Target: a bacterial HEAT repeat domain-containing protein.

Target sequence: MKKEVSDRELKKIVADFLEMGHVDNIFEMFKRDKSYYCWTGELLDDERFGVRLGITVLFEELKLHCEDDIHLAVDSLCNALKESPPHVRGDAVNILGIIGSEDALVCVRNALEDDSPQVREVAKDVLEECE

Starting antibody Fv, with VH and VL each numbered sequentially: VH: QVQLQESGPGLVAPSQSLSITCTVSGFPKTANYDNWVRQPPGKGLEWLGMILTAVRKYYNSALKSRLSISKDNSKSQVFLKMNSLHTDDTARYYCARQNNPSMDYWGQGTTVTVSS VL: DIVLTQSPASLSASVGETVTITCRASGNIDNGLAWYQQKQGKSPQLLVYYSDKLADGVPSRFSGSGSGTQYSLKINSLQPDDFGSYYCQHRQQSMTFGGGTKLEIK

Here is the predicted structure of the unmutated complex.
């Protein structure tokens, strides 16, 4: 009954923790409740570089320890490729590469056609690592 | 103890390329990112770029066309390559490791002189 | 592309004085500002992160403050070892440094 913290407020708290380097707290949060994976693209759309770096570190840890669930972030990340600035799109492609599932790599291949040369370069580098 | 050590060519001719290696030793933390920063004589610090993963790199937009950053995790090394050198590229080149949120560890730097 | 403008570019002061160096950002950097000290011939060293948090081992006579686009580094009771250059840095889309402030002995 009492979900007093809105999703918007919780996303802000998560972003603040990632900015401060408290990745382990967010890792435990995602491990306990898989519904948070769908927030990944929105969290990645942050002006603070430390938040975006924290999400990358988070997904490296999730890949190692939660490999059955990590694909749940794919749709959110693929959506970020449509709606975000180039630096966020590049980070999304990188994280899709960490996930490495078939559906993640479809989005990475589509990013070879991205308007941004930087995003296209990340997509090429990801595909070379995976193939 | 985390330590960073730059190794570079010293003197390079204009229009050539420079390559610098940063060797990192010690126990790395999970939120570690390696940066390149340079400082021309008597001038300020200029961020060149950083590498997060083997594929995720960020560059100073003014220099991006001439820069390449890479790493070899098995050797704990980070590499900087800069093409098409000008005399303006004369500087002390640092590698710095960011242990989120800021650059905590710096190498001593290596001086690269671009001269005929 | 957020530009950092430091002032003053240089400053002369005596041991024991209190000085303030400013850093203005062309856009909101949401407390993602750091301050570095560089002594002559040495590598930079982190002083302040997150606008107002002192790095380990930094004396409490250093303090950072500010928010949004306006940030300051204050040095109380200057010591001989405090002379050198100071740089601000933001962490938004890139890791851009300010132009620097040289603090010289008067």
């Amino acid at each position: 009954m009492k979900k007093e913290v809105s999703d918007r407020e919780l996303k802000k708290i998560v972003a603040d923790f990632l900015e401060m380097g408290h990745v382990d707290n967010i890792f435990e949060m995602f491990k306990r409740d898989k519904s948070y994976y769908c927030w990944t693209g929105e969290l990645l759309d942050d002006e603070r570089f430390g938040v975006r770096l924290g999400i990358t570190v988070l997904f490296e840890e999730l890949k190692l320890h939660c490999e059955d669930d990590i694909h749940l972030a794919v749709d959110s990340l693929c959506n970020a490729l449509k709606e975000s600035p180039p630096h966020v799109r590049g980070d999304a492609v990188n994280i899709l590469g960490i996930i490495g599932s078939e559906d993640a790599l479809v989005c990475v291949r589509n990013a070879l056609e991205d308007d941004s040369p930087q995003v296209r370069e990340v997509a090429k580098d990801v595909l070379e690592e995976c193939e | 103890q985390v330590q960073l050590q730059e190794s570079g060519p010293g003197l390079v001719a204009p229009s050539q390329s420079l390559s610098i290696t940063c060797t990192v030793s010690g126990f790395p933390k999970t939120a570690n990112y390696d940066n390149w920063v340079r400082q021309p004589p008597g001038k300020g610090l200029e961020w060149l770029g950083m590498i997060l993963t083997a594929v995720r790199k960020y560059y100073n937009s003014a220099l991006k066309s001439r820069l390449s950053i890479s790493k070899d995790n098995s050797k704990s090394q980070v590499f900087l390559k800069m093409n098409s050198l000008h005399t303006d590229d004369t500087a002390r080149y640092y590698c710095a490791r960011q242990n989120n949120p800021s650059m905590d560890y710096w190498g001593q730097g290596t001086t690269v002189t671009v001269s005929s | 592309d957020i530009v950092l403008t430091q002032s003053p570019a240089s400053l002369s002061a005596s041991v024991g004085e209190t000085v303030t160096i400013t850093c203005r950002a062309s856009g909101n950097i949401d407390n993602g500002l750091a301050w570095y000290q560089q002594k002559q011939g040495k590598s930079p060293q982190l002083l302040v992160y997150y606008s107002d948090k002192l790095a380990d081992g930094v004396p409490s006579r250093f303090s950072g403050s500010g928010s949004g686009t306006q940030y300051s580094l204050k040095i109380n009771s200057l010591q001989p070892d405090d002379f050198g250059s100071y740089y601000c840095q933001h962490r938004q889309q890139s890791m851009t440094f300010g132009g620097g402030t040289k603090l010289e002995i008067k």

None of these binders was made or assayed; all structures and binding effects are predictions.

## Candidate 1: VL G32S

VL G32, in CDR-L1, had no stable contact with the target. Predicted affinity rose with serine, and this candidate became the template. The serine hydrogen-bonded to target E19 and lay against target R48, so a small polar side chain probably helped by reaching residues that glycine could not.

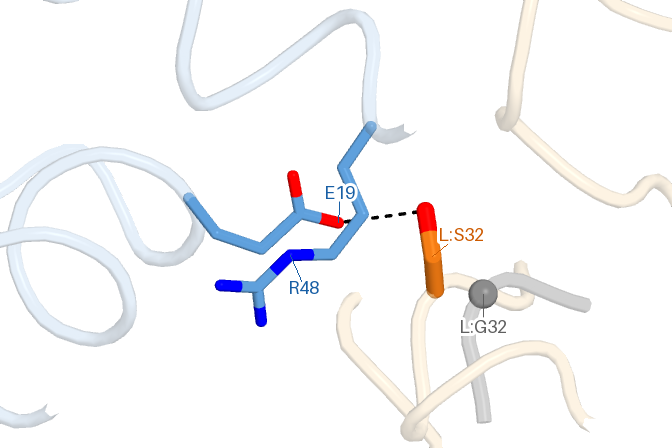
VL G32S, with the old residue in gray, the new one in orange, and target E19 and R48 in blue. Only one of the repeated predictions is pictured each time, with dashes for its possible hydrogen bonds; the text counts only contacts that most of the models share.

## Candidate 2: VL S32P

Proline replaced the serine that touched target E19 and R48. The candidate ranked worse, and serine stayed. Proline, which cannot donate a hydrogen bond, only grazed E19. The binder also shifted, bringing VL D30 near the similarly negative target E47, and either effect may have contributed.

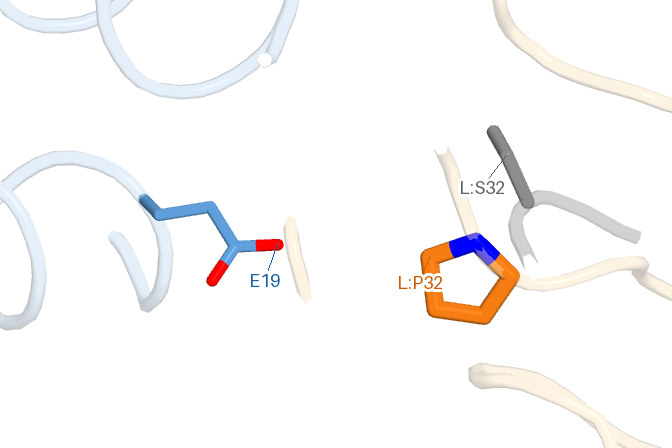
VL S32P beside target E19, with the previous binder superimposed on the new pose.

## Candidate 3: VH R56N

In CDR-H2, VH R56 formed a salt bridge with target D91, hydrogen-bonded to the target H87 backbone, and rested against target G90, N94 and V122. The asparagine variant was predicted to bind worse and was dropped. Asparagine made only a hydrogen bond to D91, the pose moved, and VH L52 left target L53. It was probably too short to fill arginine's place.

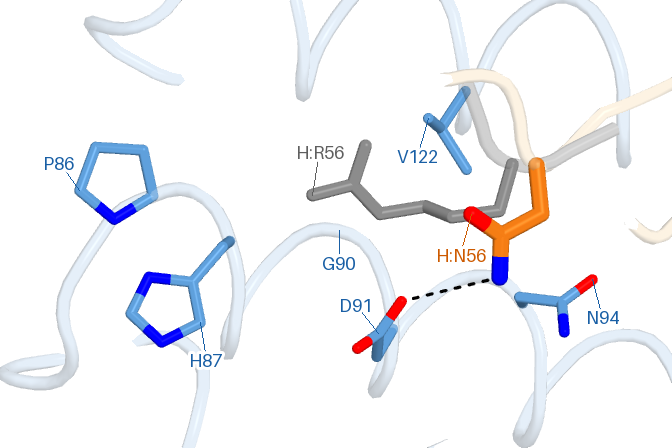
VH R56N among target H87, G90, D91, N94 and V122.

## Candidate 4: VH K57N

The neighboring CDR-H2 residue, VH K57, made no consistent target contact. With asparagine there, predicted affinity fell sharply, and the template was retained. The variant could not be placed on the target with confidence, so contacts did not explain the loss.

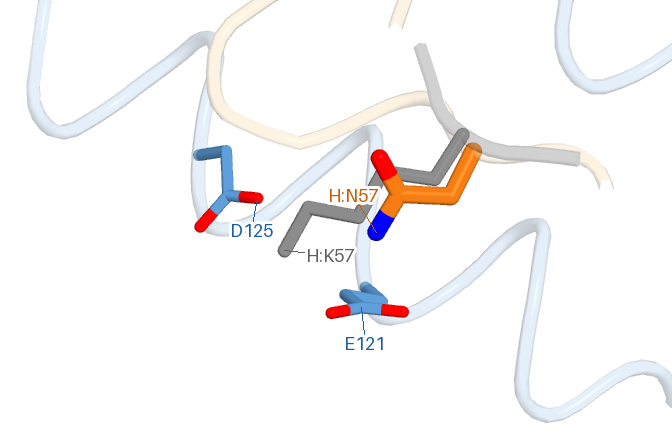
VH K57N overlaid on the template's pose, with target E121 and D125.

## Candidate 5: VH Y58L and VL S32A

VH Y58, in CDR-H2, lay against target F49 and hydrogen-bonded to target D91, while VL S32 touched target E19 and R48. By the model, the double substitution was less likely to bind, and it was set aside. Leucine merely brushed target Q118, and alanine found no lasting partner. Each substitution removed a hydrogen-bonding hydroxyl, a plausible cost, but their effects could not be separated.

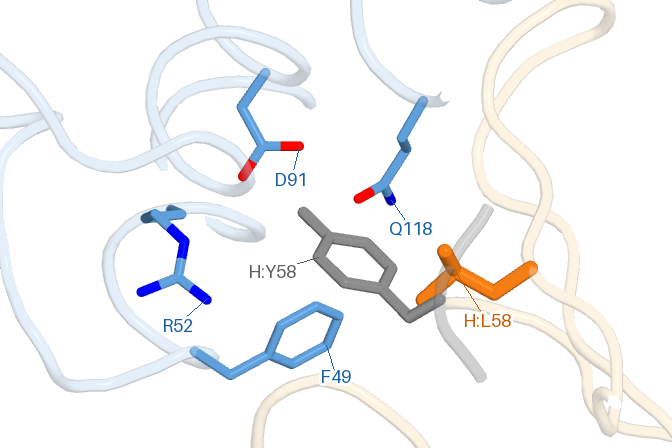
VH Y58L with target F49, R52, D91 and Q118.

## Candidate 6: VH T30P

VH T30 sat in CDR-H1 without a persistent target contact. The proline candidate ranked better and became the template. Proline made no stable contact either, although VL D30 gained a salt bridge with target R48. Proline may have stiffened the loop in a useful shape, but the contacts did not establish this.

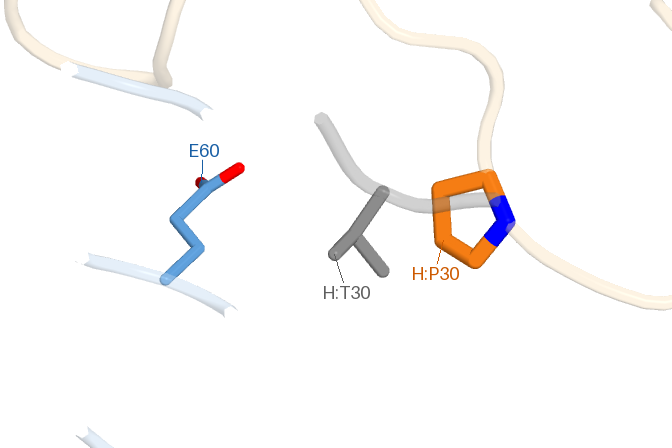
VH T30P shown with target E60.

## Candidate 7: VL R91K

VL R91, in CDR-L3, shared a backbone-to-backbone hydrogen bond with target F49. Predicted affinity fell with lysine, so arginine remained. The backbone bond survived, but VH M50 lost target L53, VL Y50 lost target M20, and VL S32 lost its hydrogen bond to target E19. Since the charge was unchanged, arginine's shape may have supported the surrounding interface.

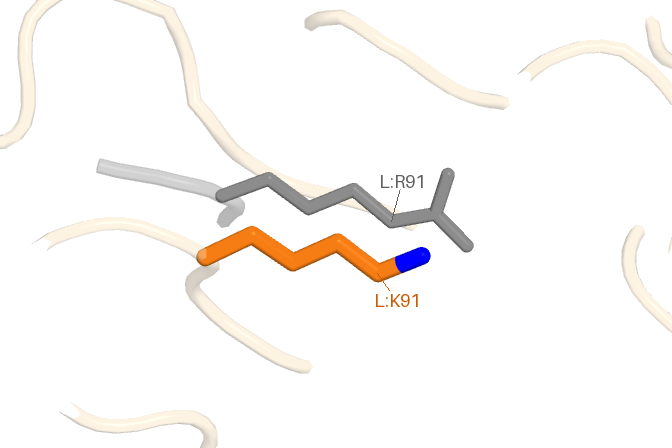
VL R91K, with no target residue near enough to draw.

## Candidate 8: VH R56P

VH R56 still bridged to target D91 and touched target H87, G90 and N94. With proline, the design was predicted to bind worse and was not kept. Proline settled against target T56 and N94. New contacts elsewhere included a salt bridge between VH K64 and target E121, while losses included the hydrogen bond from VH T53 to N94. As with asparagine, a small residue apparently could not replace arginine's reach.

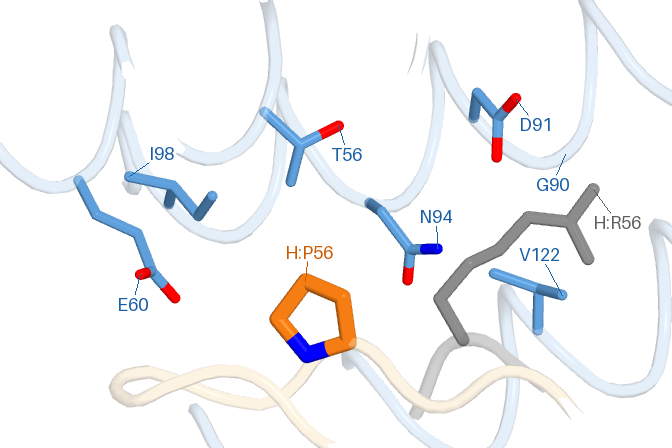
VH R56P near target T56, G90, D91 and N94.

## Candidate 9: VL Y49H

The framework residue VL Y49 made only glancing contact with target M20. Histidine left predicted affinity essentially unchanged, and the template stood. It touched M20 just as lightly, while VL Q93 picked up target H87. This peripheral position probably contributed little with either ring.

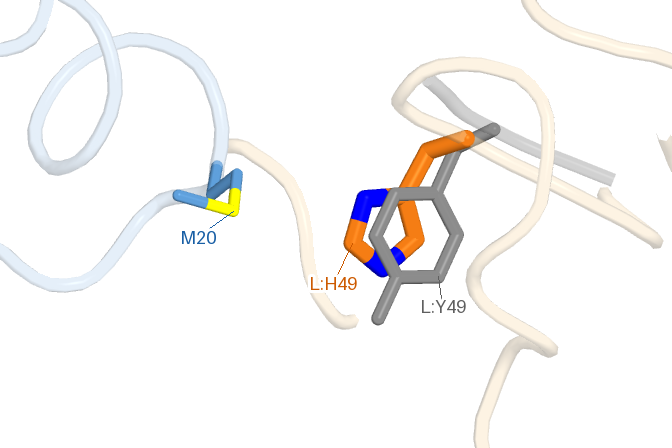
VL Y49H next to target M20.

## Candidate 10: VL D30F and VL Q93E

VL D30, in CDR-L1, formed a salt bridge with target R48, and VL Q93, in CDR-L3, hydrogen-bonded to target E47. Predicted affinity rose with the pair, and both entered the template.

Phenylalanine lay across target E47 and R48. Glutamate touched target F49 and formed a salt bridge with target R52, despite approaching the negative target D91. VL Y50 gained a hydrogen bond to target E19 as VL S32 lost its own, and VL Q92 bonded to the E47 backbone as VL R91 released that of F49. The new packing and charge pairing may have outweighed the losses, but neither substitution was tried alone.

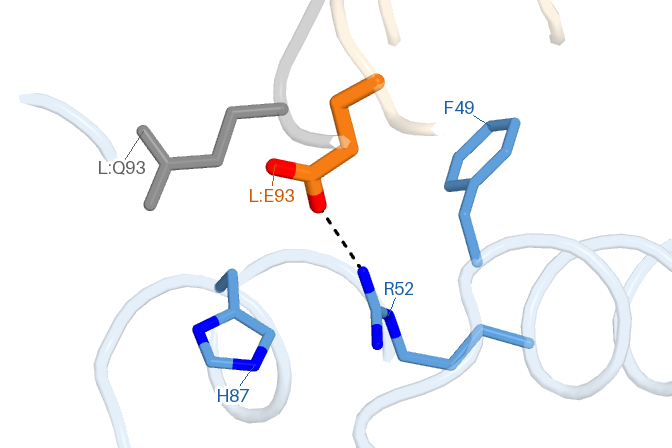
VL Q93E with target F49, R52 and H87, the previous binder superimposed on the new pose.

## Candidate 11: VH V55T

VH V55, in CDR-H2, nestled against target N94, D125 and V126. The threonine candidate ranked far worse and was discarded. Threonine hydrogen-bonded to N94 and touched target D125, V126 and E129, while VH P101 lost target M20. Burying a hydroxyl in place of a methyl may have been costly, though the contacts did not account for so large a drop.

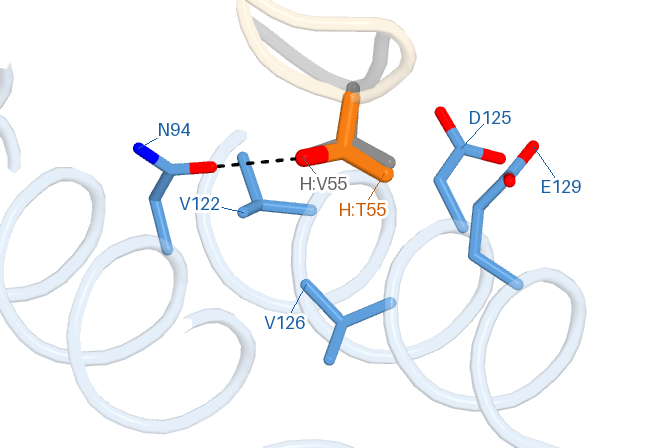
VH V55T among target N94, D125, V126 and E129.

## Candidate 12: VH R56Y and VH P101L

VH R56 engaged target H87, G90, D91, N94 and V122, while VH P101, in CDR-H3, rested on target M20 and G21. The candidate ranked about level with the template, which was kept. Tyrosine packed against target L53, T56, D91 and N94, and leucine retained M20. Among other rearrangements, VL R91 gained a salt bridge with target E19. A large ring may have offset the lost arginine where smaller residues could not, although compensation by leucine was also possible.

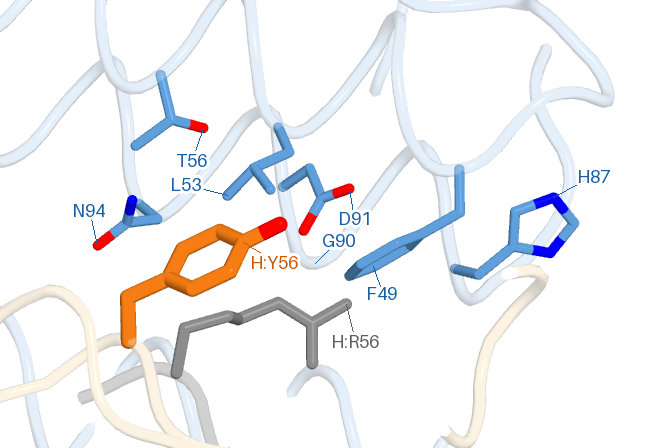
VH R56Y with target L53, T56, D91 and N94.

## Candidate 13: VL Q92D

In CDR-L3, VL Q92 hydrogen-bonded to the backbone of target E47. Aspartate made the design much less likely to bind, by the model, and was rejected. It scarcely reached target F49, and VH V55 lost target N94. Aspartate is shorter and its side chain cannot donate a hydrogen bond, which likely mattered, as may its negative charge near E47.

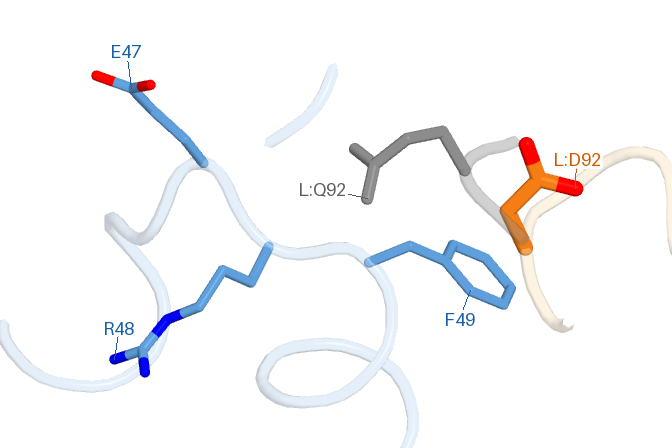
VL Q92D beside target E47, R48 and F49.

## Candidate 14: VH Y58H and VL Q92D

VH Y58 contacted target F49 and D91, and VL Q92 held the target E47 backbone. Predicted affinity fell steeply, and neither substitution was kept. Histidine stayed against F49 without the D91 hydrogen bond, and aspartate again only skimmed F49. VH L52, T53 and R56 also lost contacts. Because VL Q92D alone had ranked far worse, histidine's own effect remained unclear.

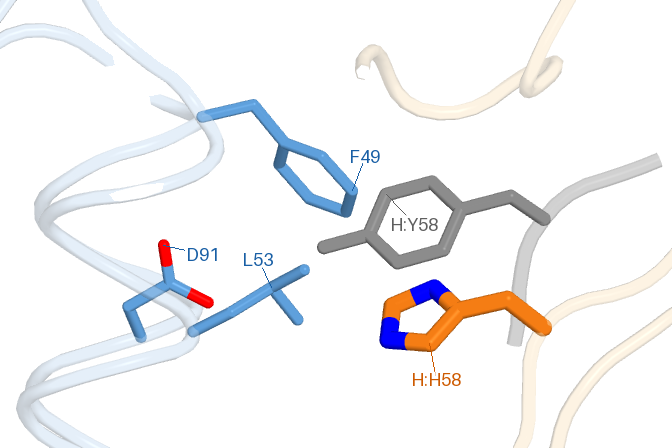
VH Y58H with target F49, L53 and D91.

## Candidate 15: VL E93N

VL E93 touched target F49 and paired with target R52, close to target D91. The asparagine candidate ranked worse, so glutamate stayed. Asparagine leaned on target H87 instead, VL Y50 lost its hydrogen bond to target E19, and VL K53 left target M20. This suggested that the R52 salt bridge was worth more than any repulsion from D91.

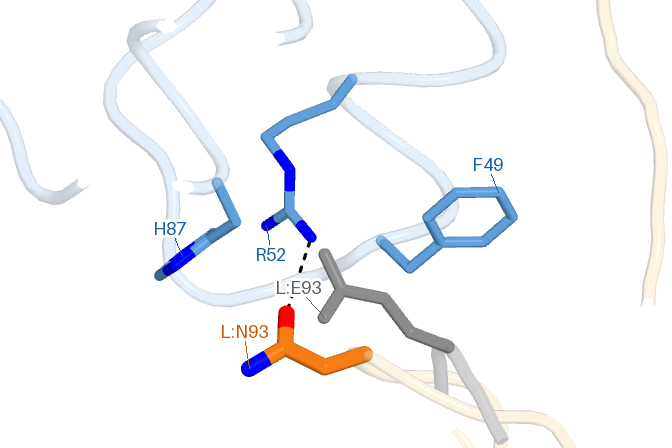
VL E93N near target F49, R52 and H87.

## Final design

Candidate 10 was the best overall, carrying VH T30P, VL D30F, VL G32S and VL Q93E. It ranked far better than the starting design, and its interface was predicted with moderate confidence.

Final sequence: VH: QVQLQESGPGLVAPSQSLSITCTVSGFPKPANYDNWVRQPPGKGLEWLGMILTAVRKYYNSALKSRLSISKDNSKSQVFLKMNSLHTDDTARYYCARQNNPSMDYWGQGTTVTVSS VL: DIVLTQSPASLSASVGETVTITCRASGNIFNSLAWYQQKQGKSPQLLVYYSDKLADGVPSRFSGSGSGTQYSLKINSLQPDDFGSYYCQHRQESMTFGGGTKLEIK

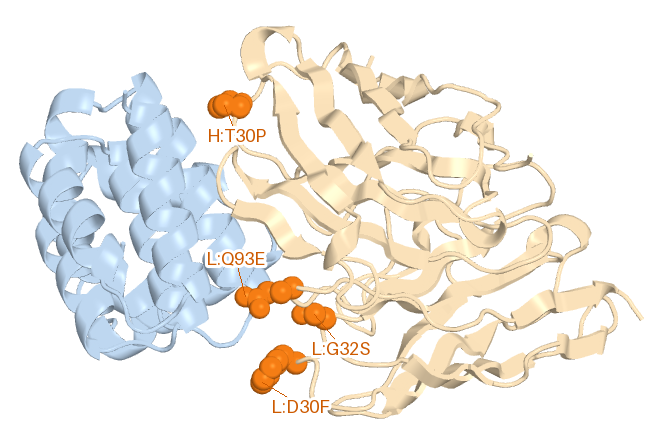
The final complex, with the target in pale blue, the binder in pale orange, and side chains that differ from the start as orange spheres.

## What the predictions favored

CDR-H2 carried much of the modelled interface. The predictions favored nonpolar valine at VH 55 against target V126, a long arginine at VH 56 reaching target D91, and probably tyrosine at VH 58, spanning target F49 and D91. The hydrophobic patch at target F49 and L53 was also covered by VH Y33, VH M50, VH L52 and VL M95, none of which was varied.

In VL, they favored a hydrogen-bond donor at 92 for the target E47 backbone and an acid at 93 facing target R52, alongside phenylalanine at 30 over target E47 and R48. Serine was preferred at VL 32, although its hydrogen bond did not persist. Proline at VH 30 helped without a stable contact.

The predictions argued against small residues at VH 56, threonine at VH 55, proline at VL 32 and aspartate at VL 92. They also disfavored VH K57N and VL R91K, so neither a lack of direct contact nor a conserved charge made a substitution safe.